# Nanobody variants against a bacterial NIL domain-containing protein

Target, a bacterial NIL domain-containing protein: MKSPKEKVCERVYLTFPKDLVKEPIVCWLAKKFDIIFNIRGSTVTSEMGLVAIEIEGERGEVEKALQWLRDKGVLVEPIEKNVIE

Starting nanobody, numbered sequentially along its chain: EVQLVESGGGLVQPGGSLTLSCAASGFTFSRYPMAWYRQAPGKKRELVAYINTSGGALYMDSVKGRFTISRDNAKNSVYLQMNSLRAEDTAVYYCAKVVRRIPDGHVEPDYYWGQGTLVTVSS

Predicted structure:
């Protein structure tokens, strides 16, 4: 069983509905949680915003950050599961 | 090869309901986001609903509260429940497999399309 203080790194796609693209969600993420993140890529279309992000921190804090994103209406999914090999 | 086969389209009266289905094969279904797009005559193909691998969904504004996208990974299928249909929902509906890559830090979505199923909403 993994402890909440274990350091983890999660690689995820964040999908922003059109109404959230203008909101400074990533800025608030950085201020609200004791985490470090690196944006690996982004694009904005007429239908959605898409950000690939690495997020590092204590497992409990990373889990809180990801849940906060979901509560805001951001879709969260793992990056490695999206590639045909 | 990737195959997406839509079904369930038809003629329906305004206020009616339809369920669209999309049967997928040729790839590991559970690993990919899926979407429904639609195209009315003379218009660009537009996103209707999107579902990620964890079941999270997004909808275009005009269908929120009326349409529901879902997936069944055991049946390799994605569905679109359409309620309270309106004349402006008339279109060919396409199922799509969404592939995302990060070459050089840019996320490039890629799409594989089905052949489409026609929905006509008319009195």
């Amino acid at each position: 069983m993994k402890s909440p203080k274990e350091k983890v790194c999660e690689r995820v796609y964040l999908t922003f509905p059109k109404d959230l693209v203008k909101e400074p969600i990533v800025c608030w993420l950085a201020k609200k949680f004791d985490i470090i993140f690196n944006i690996r890529g982004s694009t904005v279309t007429s239908e959605m915003g898409l950000v690939a992000i690495e997020i590092e921190g204590e497992r409990g804090e990373v889990e809180k950050a990801l849940q906060w994103l979901r509560d805001k209406g951001v879709l969260v999914e793992p990056i490695e599961k999206n590639v045909i090999e | 090869e990737v195959q997406l086969v839509e079904s369930g389209g038809g003629l329906v009266q305004p206020g009616g309901s339809l369920t669209l289905s999309c049967a997928a094969s040729g790839f590991t279904f559970s690993r990919y986001p899926m979407a429904w797009y639609r195209q009315a005559p003379g218009k660009k193909r537009e996103l209707v609903a999107y579902i990620n691998t964890s079941g999270g969904a997004l909808y275009m504004d005009s269908v929120k509260g009326r349409f529901t996208i879902s997936r069944d990974n055991a049946k390799n299928s994605v569905y679109l429940q359409m309620n309270s249909l309106r004349a402006e929902d008339t279109a060919v509906y396409y199922c799509a497999k969404v592939v995302r890559r990060i070459p050089d830090g840019h996320v490039e979505p890629d799409y594989y399309w089905g052949q489409g199923t026609l929905v006509t909403v008319s009195s």

All structures and binding effects described here are computed rather than measured.

## 1. Y32F, P33L, Y50R

The Y32F/P33L/Y50R variant is built from the starting design, its parent, and is predicted to be a far weaker binder. In the parent, binder Tyr32 in CDR1 hydrogen-bonds to the backbone of target Val83 and Ile84, and binder Pro33 grazes target Glu77. Binder Tyr50 in CDR2 rests on target Met48 and Leu75.

The variant cannot be placed reliably on the target, so its contacts are unknown. Losing a hydroxyl at position 32 or putting a charge against a nonpolar patch at position 50 could hurt, but no mutation can be blamed alone. The parent stays.

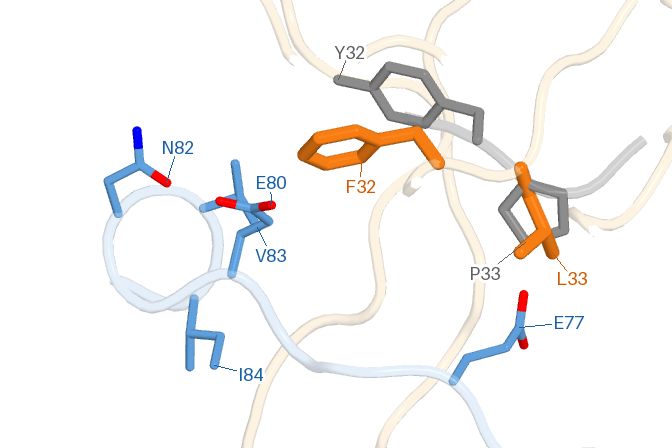
Y32F and P33L near target Glu77, Val83 and Ile84, with old side chains in gray, new ones in orange and target residues in blue. Only one of the repeated predictions is pictured each time, with dashes for its possible hydrogen bonds; the text counts only contacts that most of the models share.

## 2. T53S, S54V, K97A

With T53S, S54V and K97A, the nanobody ends up binding better in the prediction. Binder Ser53 keeps the backbone and side-chain hydrogen bonds that threonine makes to target Glu77. Binder Ser54 only brushes target Val76, whereas Val54 packs against target Glu77. Binder position 97 has no lasting target contact as lysine or alanine.

The valine's added packing is a plausible cause, though it is not tested alone. This variant becomes the parent.

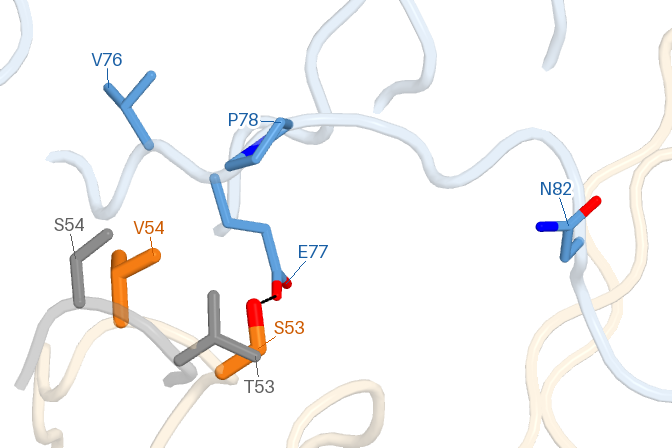
T53S and S54V beside target Val76, Glu77 and Pro78.

## 3. P33A

Next to the parent, the P33A variant is predicted to bind about equally well. Binder Pro33 makes only glancing contact with target Glu77, and alanine makes no steady contact, so the ring seems to add little. The mutation is not kept.

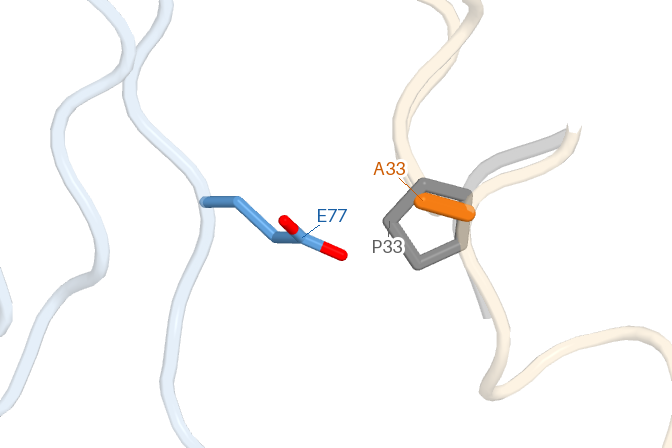
P33A beside target Glu77.

## 4. R31H

The R31H variant is computed to be neither a stronger nor a weaker binder than the parent. Arginine and histidine at binder position 31 both lie against target Glu80, which suggests that this contact does not need a full positive charge. Arg31 stays.

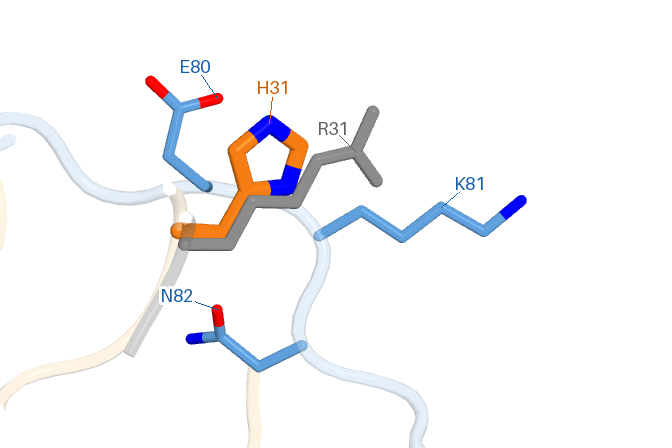
R31H with target Glu80, Lys81 and Asn82.

## 5. E108D

As for E108D, the nanobody is expected to bind about as well as before. Binder Glu108 in CDR3 has no stable partner on the target, and the shorter aspartate just skims target Thr43. The charge is conserved and little changes at the interface. The parent stays.

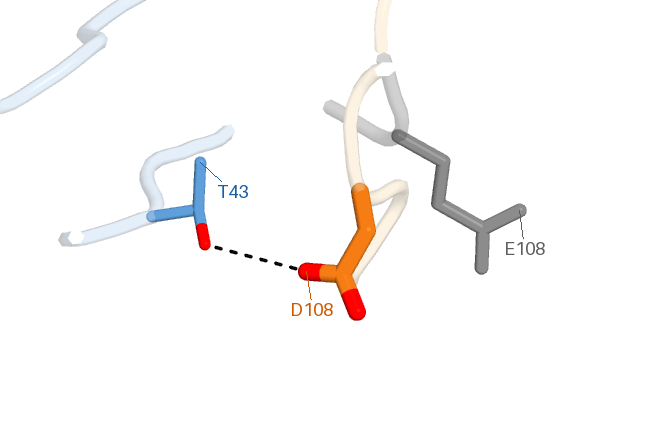
E108D beside target Thr43.

## 6. R31L

Compared with the parent, the R31L variant binds about equally well in the model. Binder Leu31 leans on target Glu80 as arginine does. An uncharged side chain serving equally well again suggests that charge matters little here. The mutation is not carried forward.

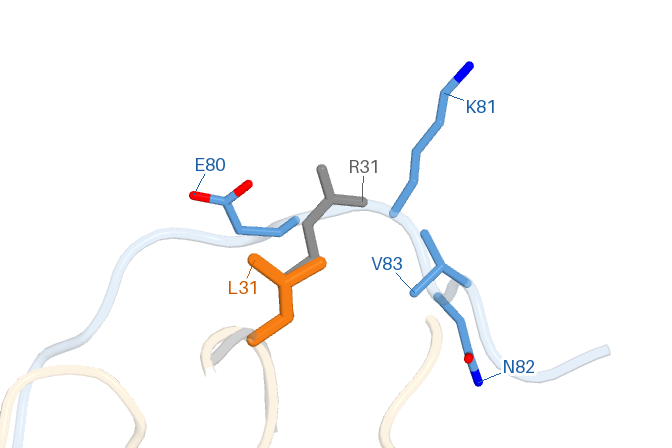
R31L with target Glu80 through Val83.

## 7. Y32W

The Y32W variant is predicted to be neither stronger nor weaker than the parent. In this parent, binder Tyr32 packs against target Ile84 and hydrogen-bonds to its backbone. Tryptophan spreads over target Asn82, Val83 and Ile84 and bonds to the Val83 backbone instead. One hydrogen bond replaces another, and the wider contact brings no evident gain. Tyr32 stays.

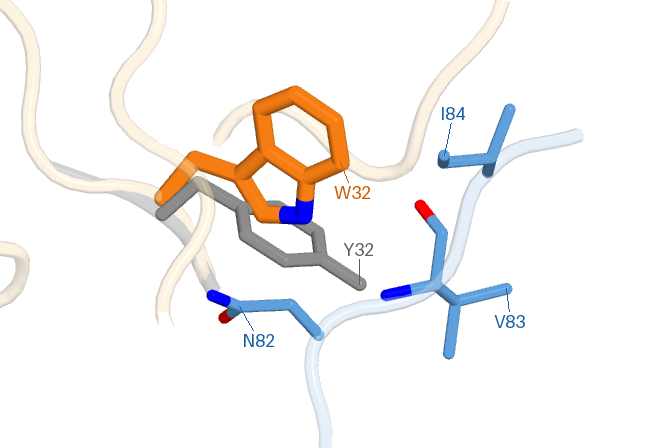
Y32W with target Asn82, Val83 and Ile84.

## 8. S53T, R101I, H106L

With S53T, R101I and H106L, predicted binding ends up worse. Binder Thr53 retains the hydrogen bonds to target Glu77. Binder Ile101 loses arginine's faint contact with target Glu85, while binder Leu106 grazes target Arg40, Gly41 and Ser42, where histidine has no steady contact.

Binder Asp104 even gains a salt bridge to target Arg40, so the contacts do not explain the decline. The parent stays.

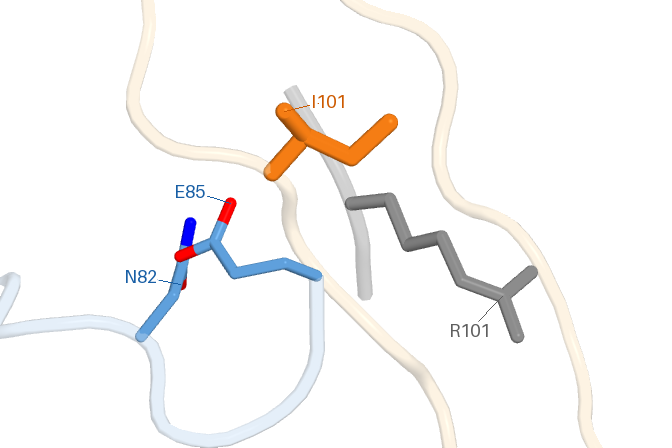
R101I near target Asn82 and Glu85.

## 9. N52F, V107I, P109L

Next to the parent, the N52F/V107I/P109L variant is predicted to bind worse. Binder Asn52 sits against target Glu77. Phenylalanine there also reaches target Thr15 and Leu75, while binder Tyr50 loses its packing against that leucine.

Binder Val107 contacts target Gly41 and Leu50. Isoleucine adds target Tyr13, Ser42, Thr43 and Val51, with a backbone-to-backbone hydrogen bond to Ser42. Binder Leu109 trades proline's packing against target Thr43 for light contact with target Thr45 and Leu50.

The bulky phenylalanine may crowd binder Tyr50 and outweigh the added contacts, but this variant cannot separate the three effects. The parent stays.

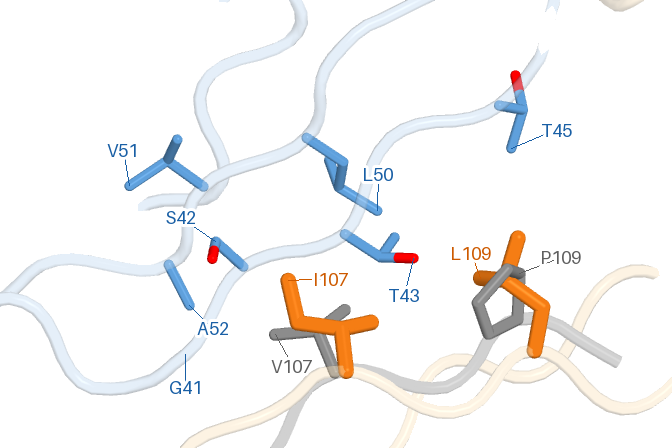
V107I and P109L with target Gly41 through Thr43, Thr45 and Leu50 through Ala52.

## 10. S53T, P103Y, V107I

The S53T/P103Y/V107I variant is modelled as a stronger binder than the parent. Binder Ile107 keeps valine's contacts with target Gly41 and Leu50 and extends to target Tyr13, Ser42, Thr43, Val51 and Ala52. Binder Thr53 bonds to target Glu77 as serine does. Binder Tyr103 brushes target Glu85, where proline has no lasting contact, and binder Ile102 gains packing against target Ile84.

Isoleucine's extra carbon probably fills the space over the target's strands more fully, although the gain belongs to the three mutations together. This variant becomes the parent.

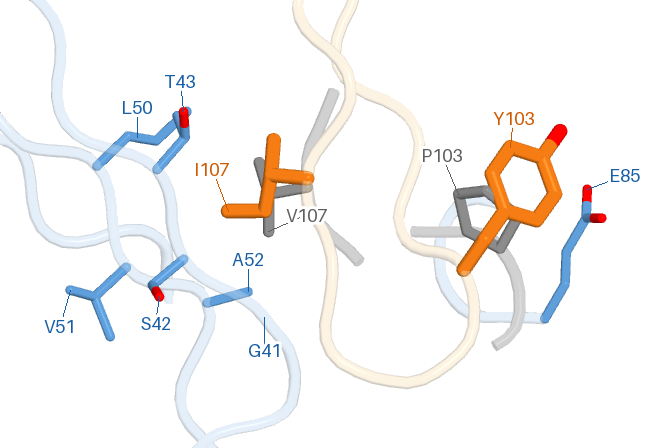
V107I and P103Y with target Gly41 through Thr43, Leu50 through Ala52 and Glu85.

## 11. R100S

As for R100S, the nanobody is predicted to bind worse. Binder Arg100 in CDR3 lies against target Tyr13 and Leu50 and forms a salt bridge with target Glu77. The short, neutral serine loses the bridge and only skims target Tyr13, Leu50 and Asn82.

Contacts also shift along the target's tail, where target Ile84 loses binder Ile102 and gains binder Val2 and Phe27. This apparently fails to make up for arginine's reach and charge. Arg100 stays.

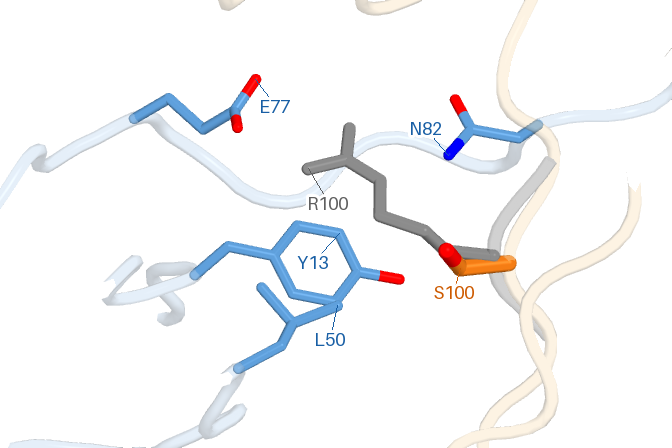
R100S with target Tyr13, Leu50, Glu77 and Asn82.

## 12. N52S, R101S, G105D

Against the parent, the N52S/R101S/G105D variant is computed to bind far worse. Binder Ser52 gives up asparagine's packing against target Glu77 and only grazes it and target Leu75. Binder position 101 has no steady contact either way, and position 105 stays in marginal contact with target Arg40, Gly41 and Ser42. Binder Arg31 loses its packing against target Glu80.

A looser fit at position 52 may contribute, as may the loss of a flexible glycine in CDR3, but the contacts hardly account for so large a drop. The parent stays.

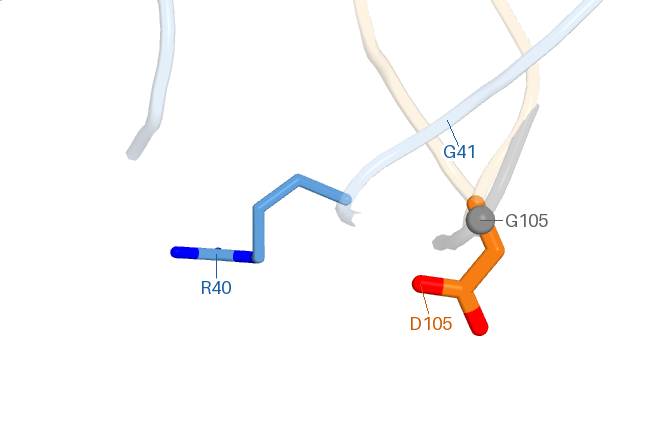
G105D beside target Arg40 and Gly41.

## 13. Y50F, R100K, H106G

The Y50F/R100K/H106G variant is predicted to be a weaker binder than the parent. Binder Phe50 covers target Met48 and Leu75 as tyrosine does, and binder position 106 remains peripheral, near target Ser42. Binder Lys100 holds none of arginine's contacts with target Tyr13, Leu50 and Glu77. Binder Arg31 and Ile107 also lose packing against target Glu80 and Thr43, respectively.

Position 100 is the likeliest cause, which would mean that positive charge alone cannot replace arginine's flat guanidinium group. The parent stays.

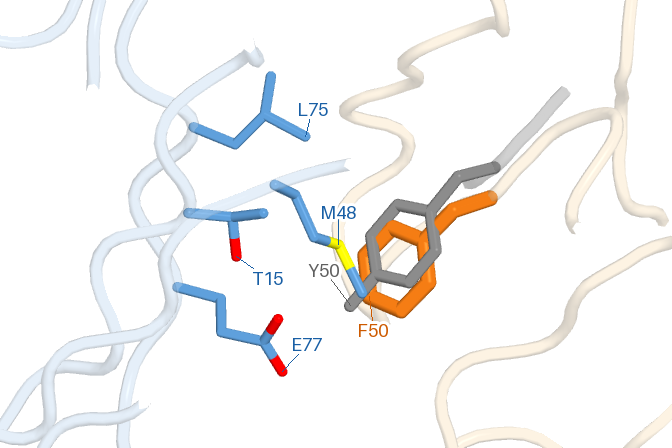
Y50F with target Thr15, Met48, Leu75 and Glu77.

## 14. I107N

With I107N, the nanobody ends up with worse predicted binding. Binder Ile107 spans target Tyr13, Gly41 through Thr43 and Leu50 through Ala52. Asparagine replaces that packing with backbone hydrogen bonds to target Thr43 and Val44. Binder Ile102 shifts from target Ile84 to Gly41 and Val51, binder Arg100 leaves target Leu50, and binder Arg31 gains a salt bridge to target Glu80.

The new polar contacts appear not to repay the lost hydrophobic cover. Ile107 stays.

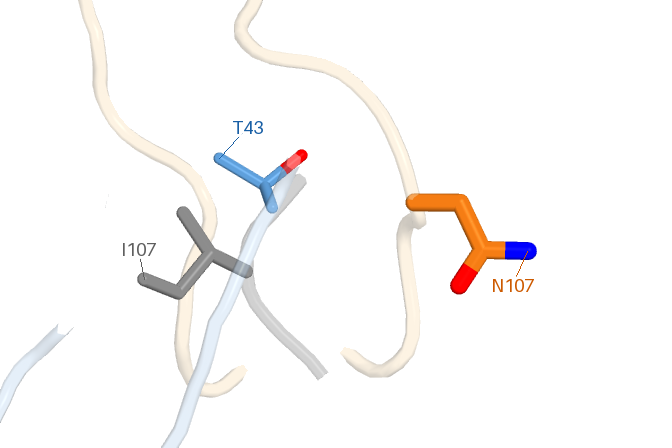
I107N beside target Thr43, with the old binder laid onto the new pose.

## 15. N52M

Next to the parent, the N52M variant is predicted to bind far worse. Binder Asn52 packs against target Glu77, while methionine yields no dependable model of the complex. This single mutation shows that the position is sensitive. Since the phenylalanine and serine variants also fare poorly, the site may need both the size and the polarity of asparagine. Asn52 stays.

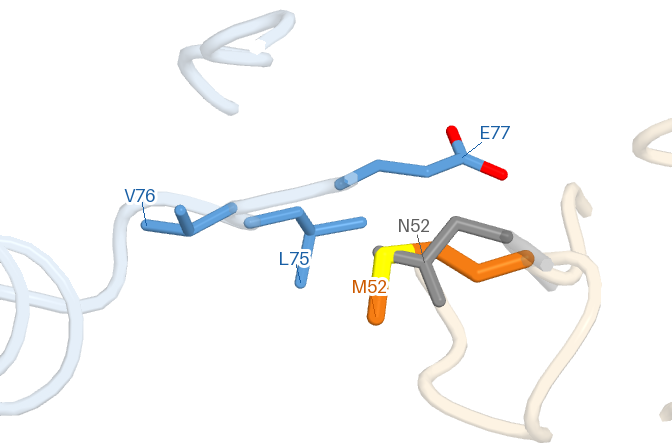
N52M with target Leu75, Val76 and Glu77.

## 16. P109L

Built from the parent, the P109L variant is computed to be the stronger binder. Proline and leucine at binder position 109 both rest on target Thr43, and binder Leu58 gains contact with target Met48.

The local contacts explain little, though removing proline's backbone constraint may let CDR3 settle better. The result suggests that the loss in variant 9 comes from another mutation or from the combination. This variant becomes the parent.

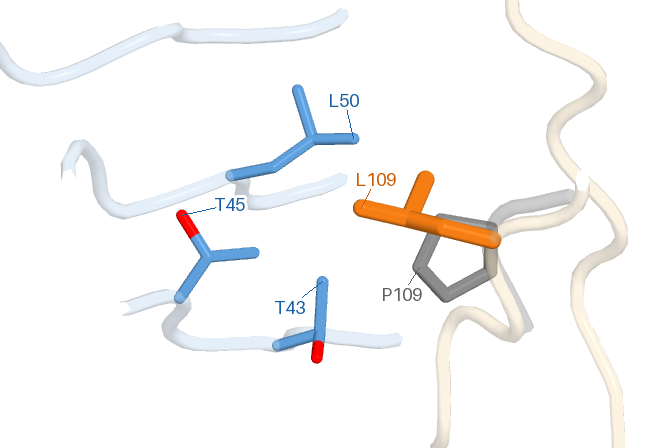
P109L with target Thr43, Thr45 and Leu50.

## 17. R31K, N52D, R100A

As for R31K, N52D and R100A, the nanobody is expected to bind worse. Binder Lys31, like arginine in this parent, only brushes target Glu80. Binder Asp52 still packs against target Glu77 but brings a negative charge beside it. Binder Ala100 keeps contact with target Tyr13 and loses both target Leu50 and the salt bridge to Glu77.

The target glutamate thus loses a positive partner and gains a negative neighbor, and either change could explain the decline. The parent stays.

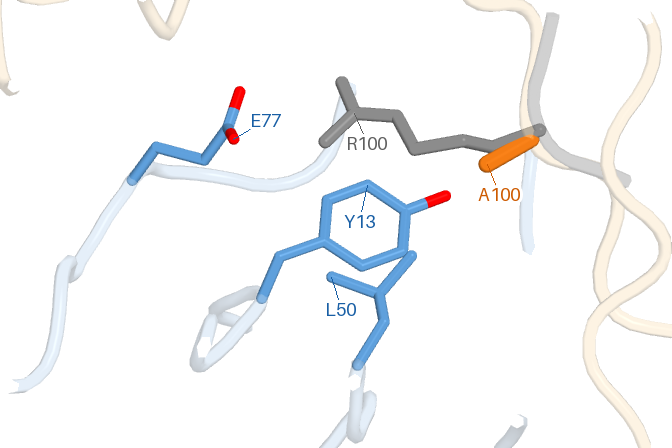
R100A with target Tyr13, Leu50 and Glu77.

## What this target wants from a binder

Variant 16 is the best overall and is predicted to bind far better than the start, with a confidently modelled interface. It differs from the start by S54V, K97A, P103Y, V107I and P109L.

Final sequence: EVQLVESGGGLVQPGGSLTLSCAASGFTFSRYPMAWYRQAPGKKRELVAYINTVGGALYMDSVKGRFTISRDNAKNSVYLQMNSLRAEDTAVYYCAAVVRRIYDGHIELDYYWGQGTLVTVSS

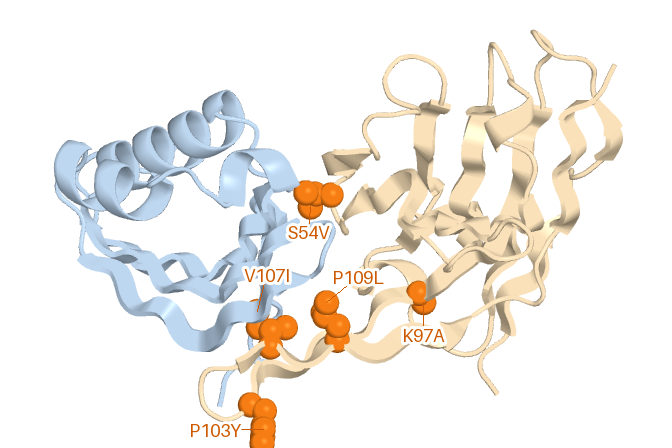
The final complex, with the target in pale blue, the binder in pale orange and side chains that differ from the start as orange spheres.

The predictions favor surrounding target Glu77. On the binder, Arg100 supplies a salt bridge, threonine or serine at position 53 supplies hydrogen bonds, and Asn52 and Val54 pack alongside.

They also favor hydrophobic cover over the target's strands. Binder Ile107 and Ile102 occupy the surface around target Tyr13 and Ala52, with binder Leu109 on target Thr43. Binder Tyr50 and Leu58 cover target Met48 and Leu75. Binder positions 31, 32, 33 and 108 tolerate the single mutations tried, without benefit.

The predictions argue against shortening binder Arg100, putting polar asparagine at position 107, or replacing Asn52 with methionine. On the less direct evidence of combined mutations, they also disfavor lysine at binder position 100, arginine at 50, and phenylalanine, serine or aspartate at 52.